# Designing a nanobody against reactive intermediate imine deaminase A homolog

Target sequence: SQAVLVDRTMYISGQLGMDPASGELVAGGAKEQAKQVTDDLTVIIHELFVTVVKTTVLMADMKDFNDINEIYKQFFKCNFPARAAYQVAALPKGARVEIEAIAIKGPLQDASA

Starting nanobody, numbered sequentially along the chain: EVQLQASGGGFVQPGGSLRLSCAASGATSELYIIGWFRQAPGKEREFVSAILVGRRTRHYYADSVKGRFTISRDNSKNTVYLQMNSLRAEDTATYYCAWGDFLLSSAGYQYWGQGTQVTVSS

Computed backbone of the complex, before any changes:
Amino acid sequence: SQAVLVDRTMYISGQLGMDPASGELVAGGAKEQAKQVTDDLTVIIHELFVTVVKTTVLMADMKDFNDINEIYKQFFKCNFPARAAYQVAALPKGARVEIEAIAIKGPLQDASA
Amino acid sequence: EVQLQASGGGFVQPGGSLRLSCAASGATSELYIIGWFRQAPGKEREFVSAILVGRRTRHYYADSVKGRFTISRDNSKNTVYLQMNSLRAEDTATYYCAWGDFLLSSAGYQYWGQGTQVTVSS
């Protein structure tokens, strides 16, 4: 399974910088791919009323970190989710970045218990 | 498990029209995409059009078909249509529909239908 919903918690599989219609990696490098990943997350958030609470950022090369982080910060301007970021040996389809997420369906509740 | 059945292909003269249908069964996603692709003999498969279906609908077209092709969905059925107008010889191809769960966008389209032949010739 690429995404799993348990109660209100959604476990979103890693998103690659792929054009959603054609299914091909977007042209350019890590920055362009990161932009596509965050655009796809925007659609998921908007269409399903989810709030991202954790992300894992996988990179093909740590030299791309600052470029990817610039895009990431533009996307998560406030209410920053918990984040882990690290380099992997390889990503699917030769991708430069992959972001997986954990989200809550519906609005977040303030917990007093 | 999604099953796709593409139909509506045929023979048509240049300038004519055809409407392709893609019937999907077994789809259970809140946010999915159905795409049309085509493949002519000796060429690679290419993207034609897609519809992203959620609470709102988003439509996508390859540059080569914009203004001539329209993708739509029947709200009461799991059927997507591709209306092809002003057909040209270069539109001759086998047309395939494909279905993808948008939450799995890293994998693209996960299910592919059988092709339907479109032939545009004098």

Nothing here was measured: all structures and outcomes are computed predictions.

## The CDR3 loop

Consider F102E, L104I and Y109G in the binder's CDR3. Do they raise, lower or preserve binding? They lower predicted binding sharply. Originally, F102 rests against target P20, D40, V43 and I44, L104 meets target Q2, and Y109 hydrogen-bonds to the backbone of target A21. The variant has no reliable pose, but losing both aromatic rings plausibly costs packing.

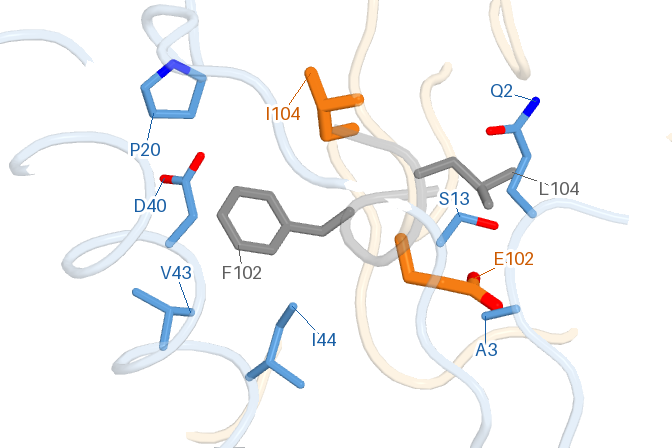
L104I and F102E, overlaid on the earlier pose near target Q2, D40, V43 and I44, with old side chains gray, new ones orange and target residues blue. Dashes in these pictures mark polar contacts in a single prediction; the text goes by what most predictions agree on, which may be fewer bonds.

Rank G108H with Y109A against the running best, still the starting design: which binds more strongly? The running best, by a wide predicted margin. Binder G108 only grazes target M18, while Y109 lies against target A21. The model cannot place this variant with confidence. Alanine may be too small to replace the ring, or histidine may crowd the loop.

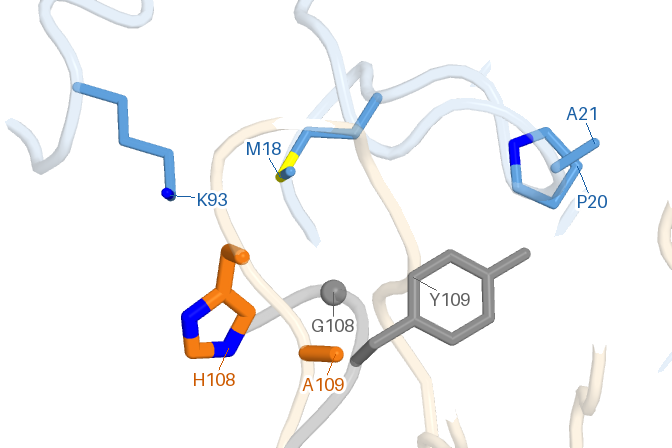
G108H and Y109A, overlaid on the earlier pose near target M18, P20 and A21.

## The loops around the target helix

Is a version with R55I, R56W and L103Y a better binder? No, it is predicted to be much poorer, and its pose is uncertain. In CDR2, R55 hydrogen-bonds to the backbone of target H46 and R56 forms a salt bridge with target E47. Neither replacement side chain can do the same. Tyrosine may also fit poorly where L103 meets target A3, I44 and L48.

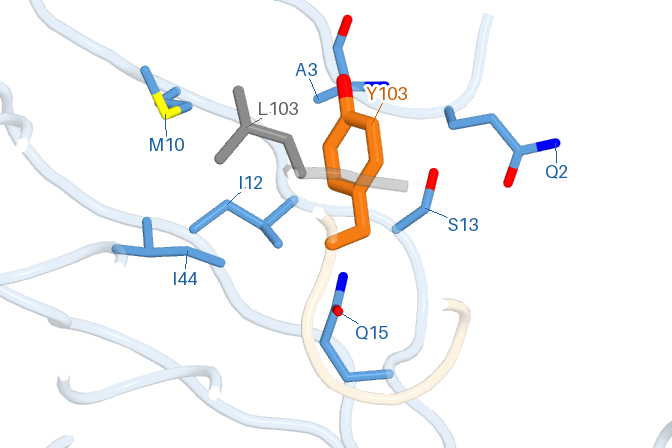
L103Y, overlaid on the earlier pose near target A3, Q15 and I44.

Briefly: I33V, L104S and G108S, and binding? Predicted binding is impaired. Binder I33, in CDR1, brushes target P20 and A21, L104 touches target Q2, and G108 skims target M18. With no dependable pose for the variant, these modest contacts do not explain the decline.

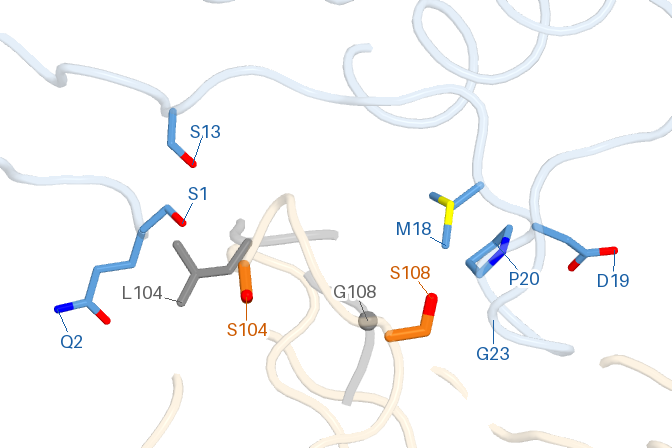
L104S and G108S near target Q2, M18 and P20.

Does the L31Q, R58V and S105Q variant bind more tightly? No, far less tightly in the prediction. Binder L31 leans on target I44 and E47, R58 pairs with E47's charge, and S105 hydrogen-bonds to target Q15. No convincing pose emerges. Valine cannot form the salt bridge, though any of the substitutions could contribute.

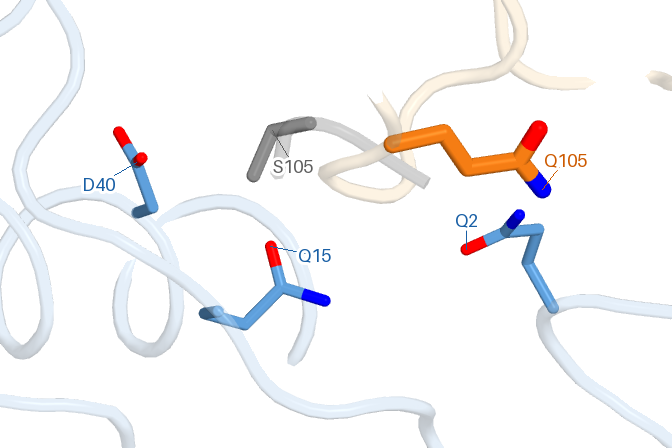
S105Q, overlaid on the earlier pose near target Q2, Q15 and D40.

## The ends of CDR3 and the CDR2 turn

Consider G100R with Q110K. Does binding rise, fall or hold? Predicted binding rises greatly, and this variant becomes the running best. Where binder G100 had no lasting contact, arginine hydrogen-bonds to the backbone of target P20 and lies against G23. Binder I33 and Y60 gain contact with target P20, and Y109 with target S22, although F102 leaves P20 and S105 loses its bond to target Q15. Position 110 has no steady contact either way, so arginine's reach is the likelier explanation, though it is not tested alone.

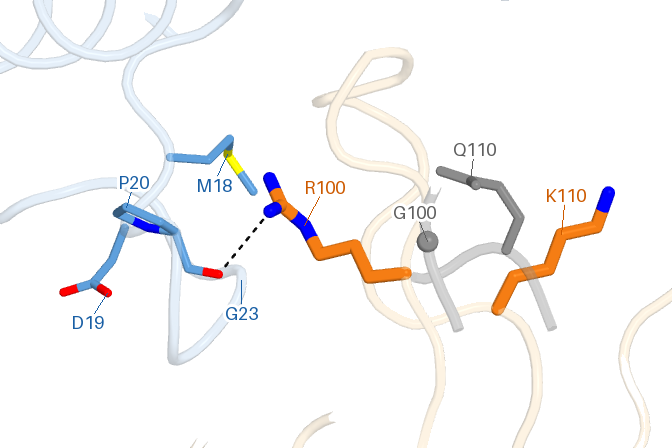
G100R and Q110K near target M18, D19, P20 and G23.

Rank R56T with D101N against the running best: which is stronger? The variant appears stronger in the model, and both substitutions are kept. Binder T56 replaces the salt bridge to target E47 with a hydrogen bond and preserves its backbone bond. N101 still touches target Q2 but loses aspartate's hydrogen bond, and binder R55 gives up some contact with E47. These contacts do not explain the gain, but they suggest that position 56 needs no positive charge.

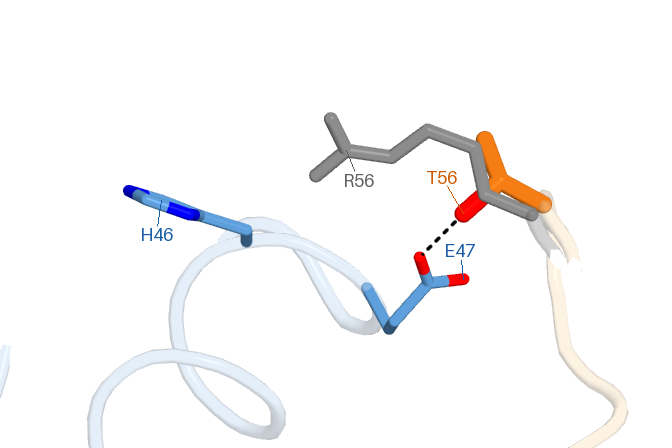
R56T near target H46 and E47.

Would R100G with F102M make a better binder? No, the prediction is far poorer, with no trustworthy pose. Glycine removes the side chain that bonds to target P20. Methionine is hydrophobic but flexible, and may cover target D40, V43 and I44 less well than the ring of F102.

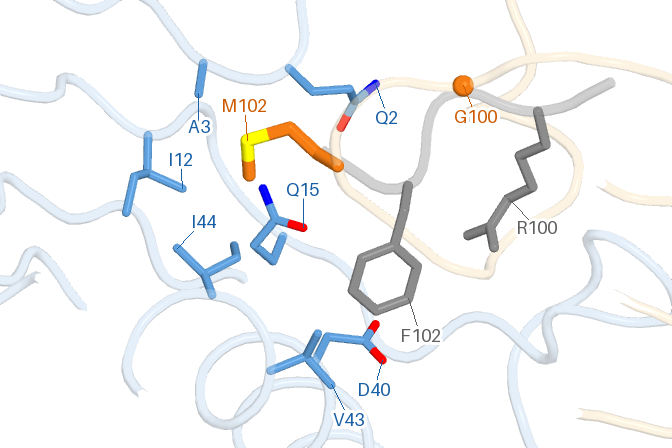
F102M and R100G near target D40, V43 and I44.

What do G54E and R55F do to binding? They impair it severely in the model. Binder F55 contacts target E47 and F49 but loses arginine's hydrogen bond to the H46 backbone. Binder R58 loses its salt bridge, and framework F47 leaves target S22. E54, like the glycine before it, hardly touches target E47. Ring packing may be a poor exchange for the lost polar bonds.

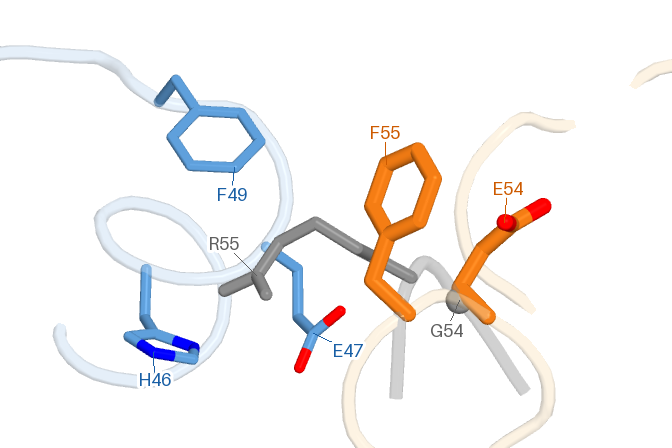
R55F and G54E near target H46, E47 and F49.

## Side chains along the helix and neighboring loops

Does the R55S and L103I variant bind more tightly? No, it is expected to bind much less tightly. Binder S55 hydrogen-bonds to target E47 but reaches neither H46 nor F49. I103 keeps its backbone bond to target Q15 but loses target L48, and binder S105 no longer rests on Q15. Serine's shortness and isoleucine's different branching could both matter.

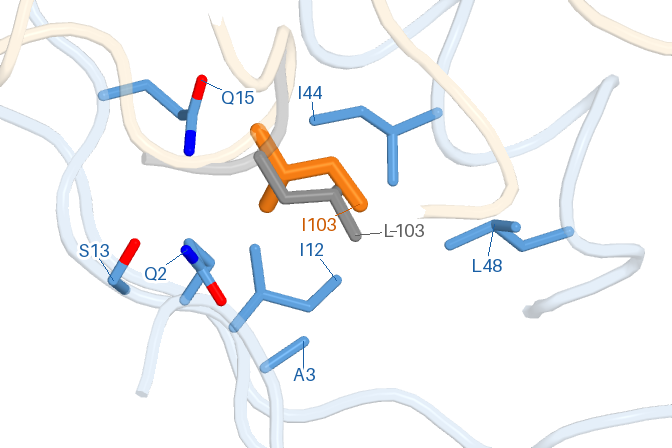
L103I near target Q15, I44 and L48.

Consider L52F, L104E and S106A. Is binding raised, lowered or preserved? The model has it raised, and all three carry forward. The larger F52 extends from target V43 to E47, while the nonpolar A106 keeps target L16 and adds P92. E104 leaves target Q2 and only skims S13. Binder L31 picks up target L48 as L103 releases it, and Y109 gains target G23. Broader packing probably helps, but no single substitution can be credited.

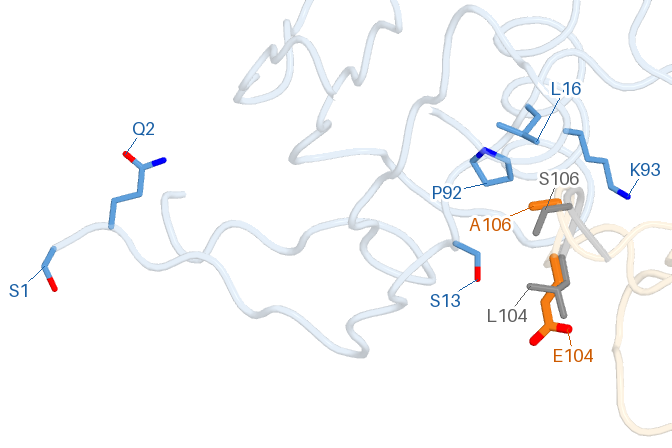
S106A and L104E near target Q2, S13, L16 and P92.

Rank R55V, S105E and A106Q against the running best: which binds more strongly? The running best is predicted to be far stronger. Binder V55 loses target H46 and F49. E105 gives up serine's bond to the backbone of target L16 and brings a negative charge near target D40, probably causing repulsion. Q106 retains alanine's partners, but binder L31 loses target I44, and Y109 loses target S22 and G23.

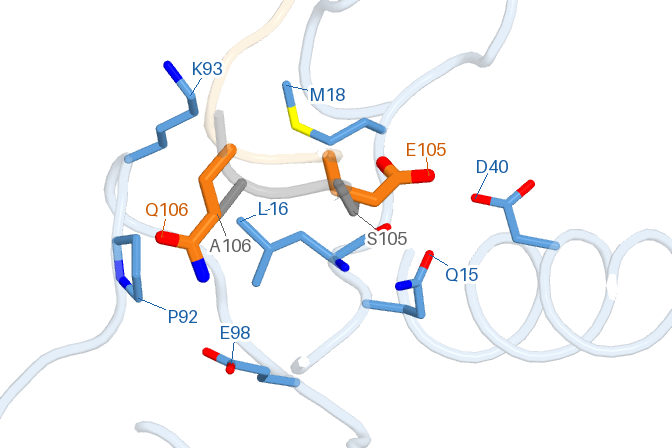
S105E and A106Q near target Q15, L16, D40 and P92.

## The helix face and the P20 loop

Is the E30S and F102L version a better binder? No, it is modelled as much poorer. In CDR1, S30 scarcely reaches target L48, which glutamate lay against, and L31 loses target I44. Binder L102 keeps target V43 but loses D40 and I44, suggesting that leucine is too small to span this surface.

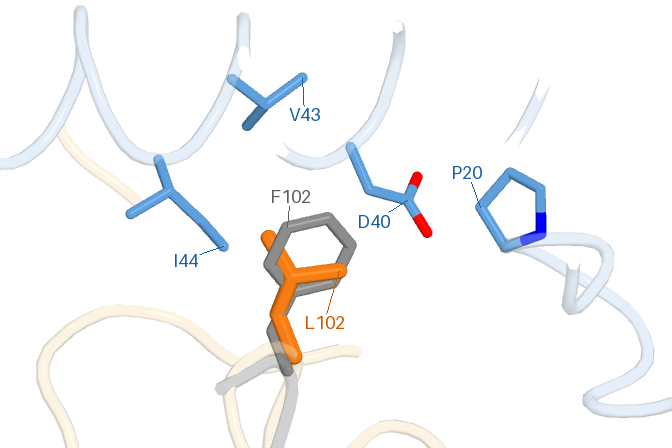
F102L near target P20, D40, V43 and I44.

Briefly: R55F with T56P, and binding? Predicted binding falls steeply. Binder F55 loses target H46 and F49. Proline, lacking both a hydroxyl and a backbone NH, makes neither of threonine's bonds to target E47. Binder F52 also leaves E47, and R58 loses its salt bridge and target V43. L103 regains target L48, apparently too little to offset the disruption of CDR2.

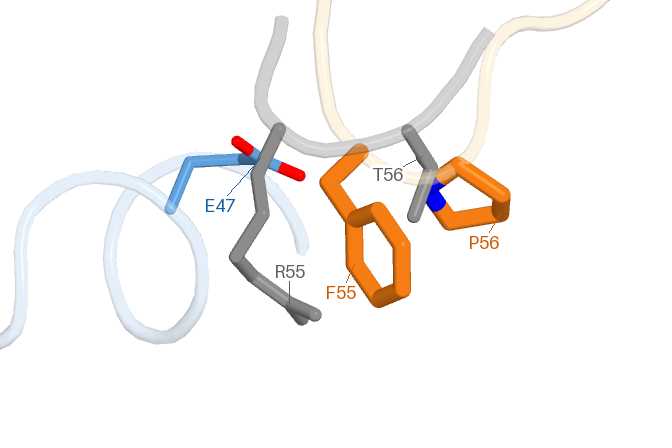
R55F and T56P near target E47, with the old binder overlaid on the new pose.

Does the E30V and A50M variant bind more tightly? No, less tightly, according to the model. Binder V30 nearly loses target L48, while M50 reaches target P20 as well as A21. Binder R100 and L103 gain hydrogen bonds to target D19 and S13, but framework F47 and Y60 lose target S22 and P20. Methionine may displace useful neighbors, or the shorter side chain at 30 may be the cost.

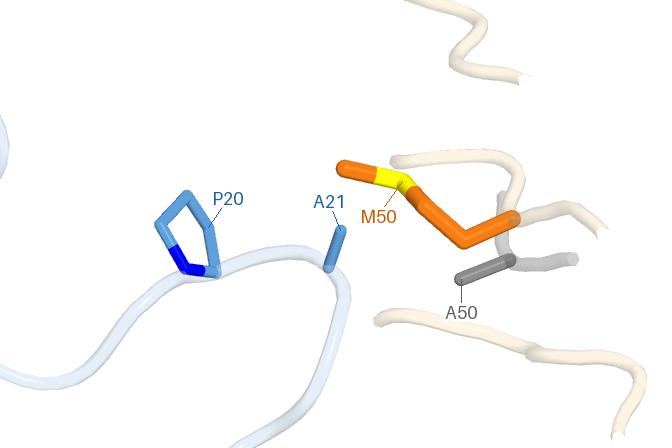
A50M near target P20 and A21.

Consider L31F with S105R. Does binding rise, fall or hold? Predicted binding falls a long way. Binder R105 forms a salt bridge with target D40 and bonds to the M18 backbone, but serine's contacts with target Q15 and L16 disappear. F31 loses target I44, while binder E30, A106 and Y109 lose target L48, L16 and G23, respectively. The bulkier residues seem to unsettle more than the salt bridge repays.

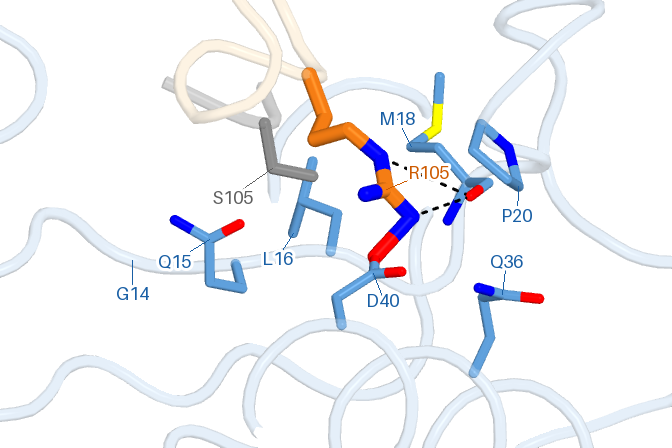
S105R near target Q15, L16, M18 and D40.

## What this target wants

The best design overall carries L52F, R56T, G100R, D101N, L104E, S106A and Q110K. It has a confidently modelled interface and is predicted to bind far better than the start.

Its sequence: EVQLQASGGGFVQPGGSLRLSCAASGATSELYIIGWFRQAPGKEREFVSAIFVGRTTRHYYADSVKGRFTISRDNSKNTVYLQMNSLRAEDTATYYCAWRNFLESAAGYKYWGQGTQVTVSS

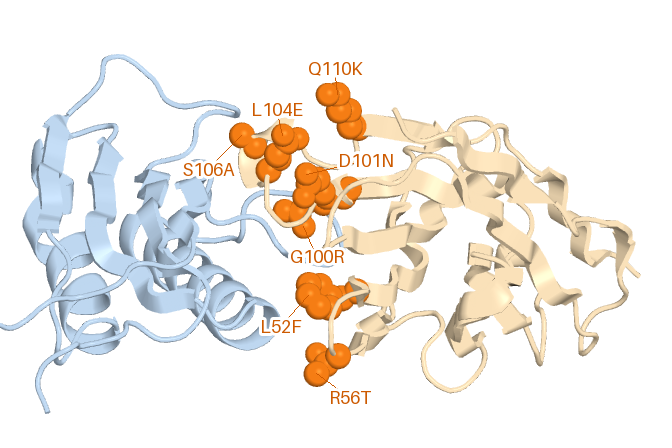
The whole final complex, with the target pale blue, the binder pale orange and side chains that differ from the start as orange spheres.

Because substitutions come in groups, preferences at individual positions remain inferences. Against the target helix at V43, I44, E47 and L48, the predictions favor hydrophobic binder residues: leucine at 31 and 103, and phenylalanine at 52 and 102. They also favor binder E30 beside target L48, R55 reaching the backbone of target H46, and T56 and R58 bonding to target E47.

Around target P20 to G23, they favor binder R100 and Y109 for backbone hydrogen bonds, supported by I33, F47, A50 and Y60. Near target Q15, L16 and P92, the small binder residues S105 and A106 fare best.

The predictions disfavor replacing binder R55, removing the rings at 102 or 109, putting proline at 56, or placing a long side chain of either charge at 105.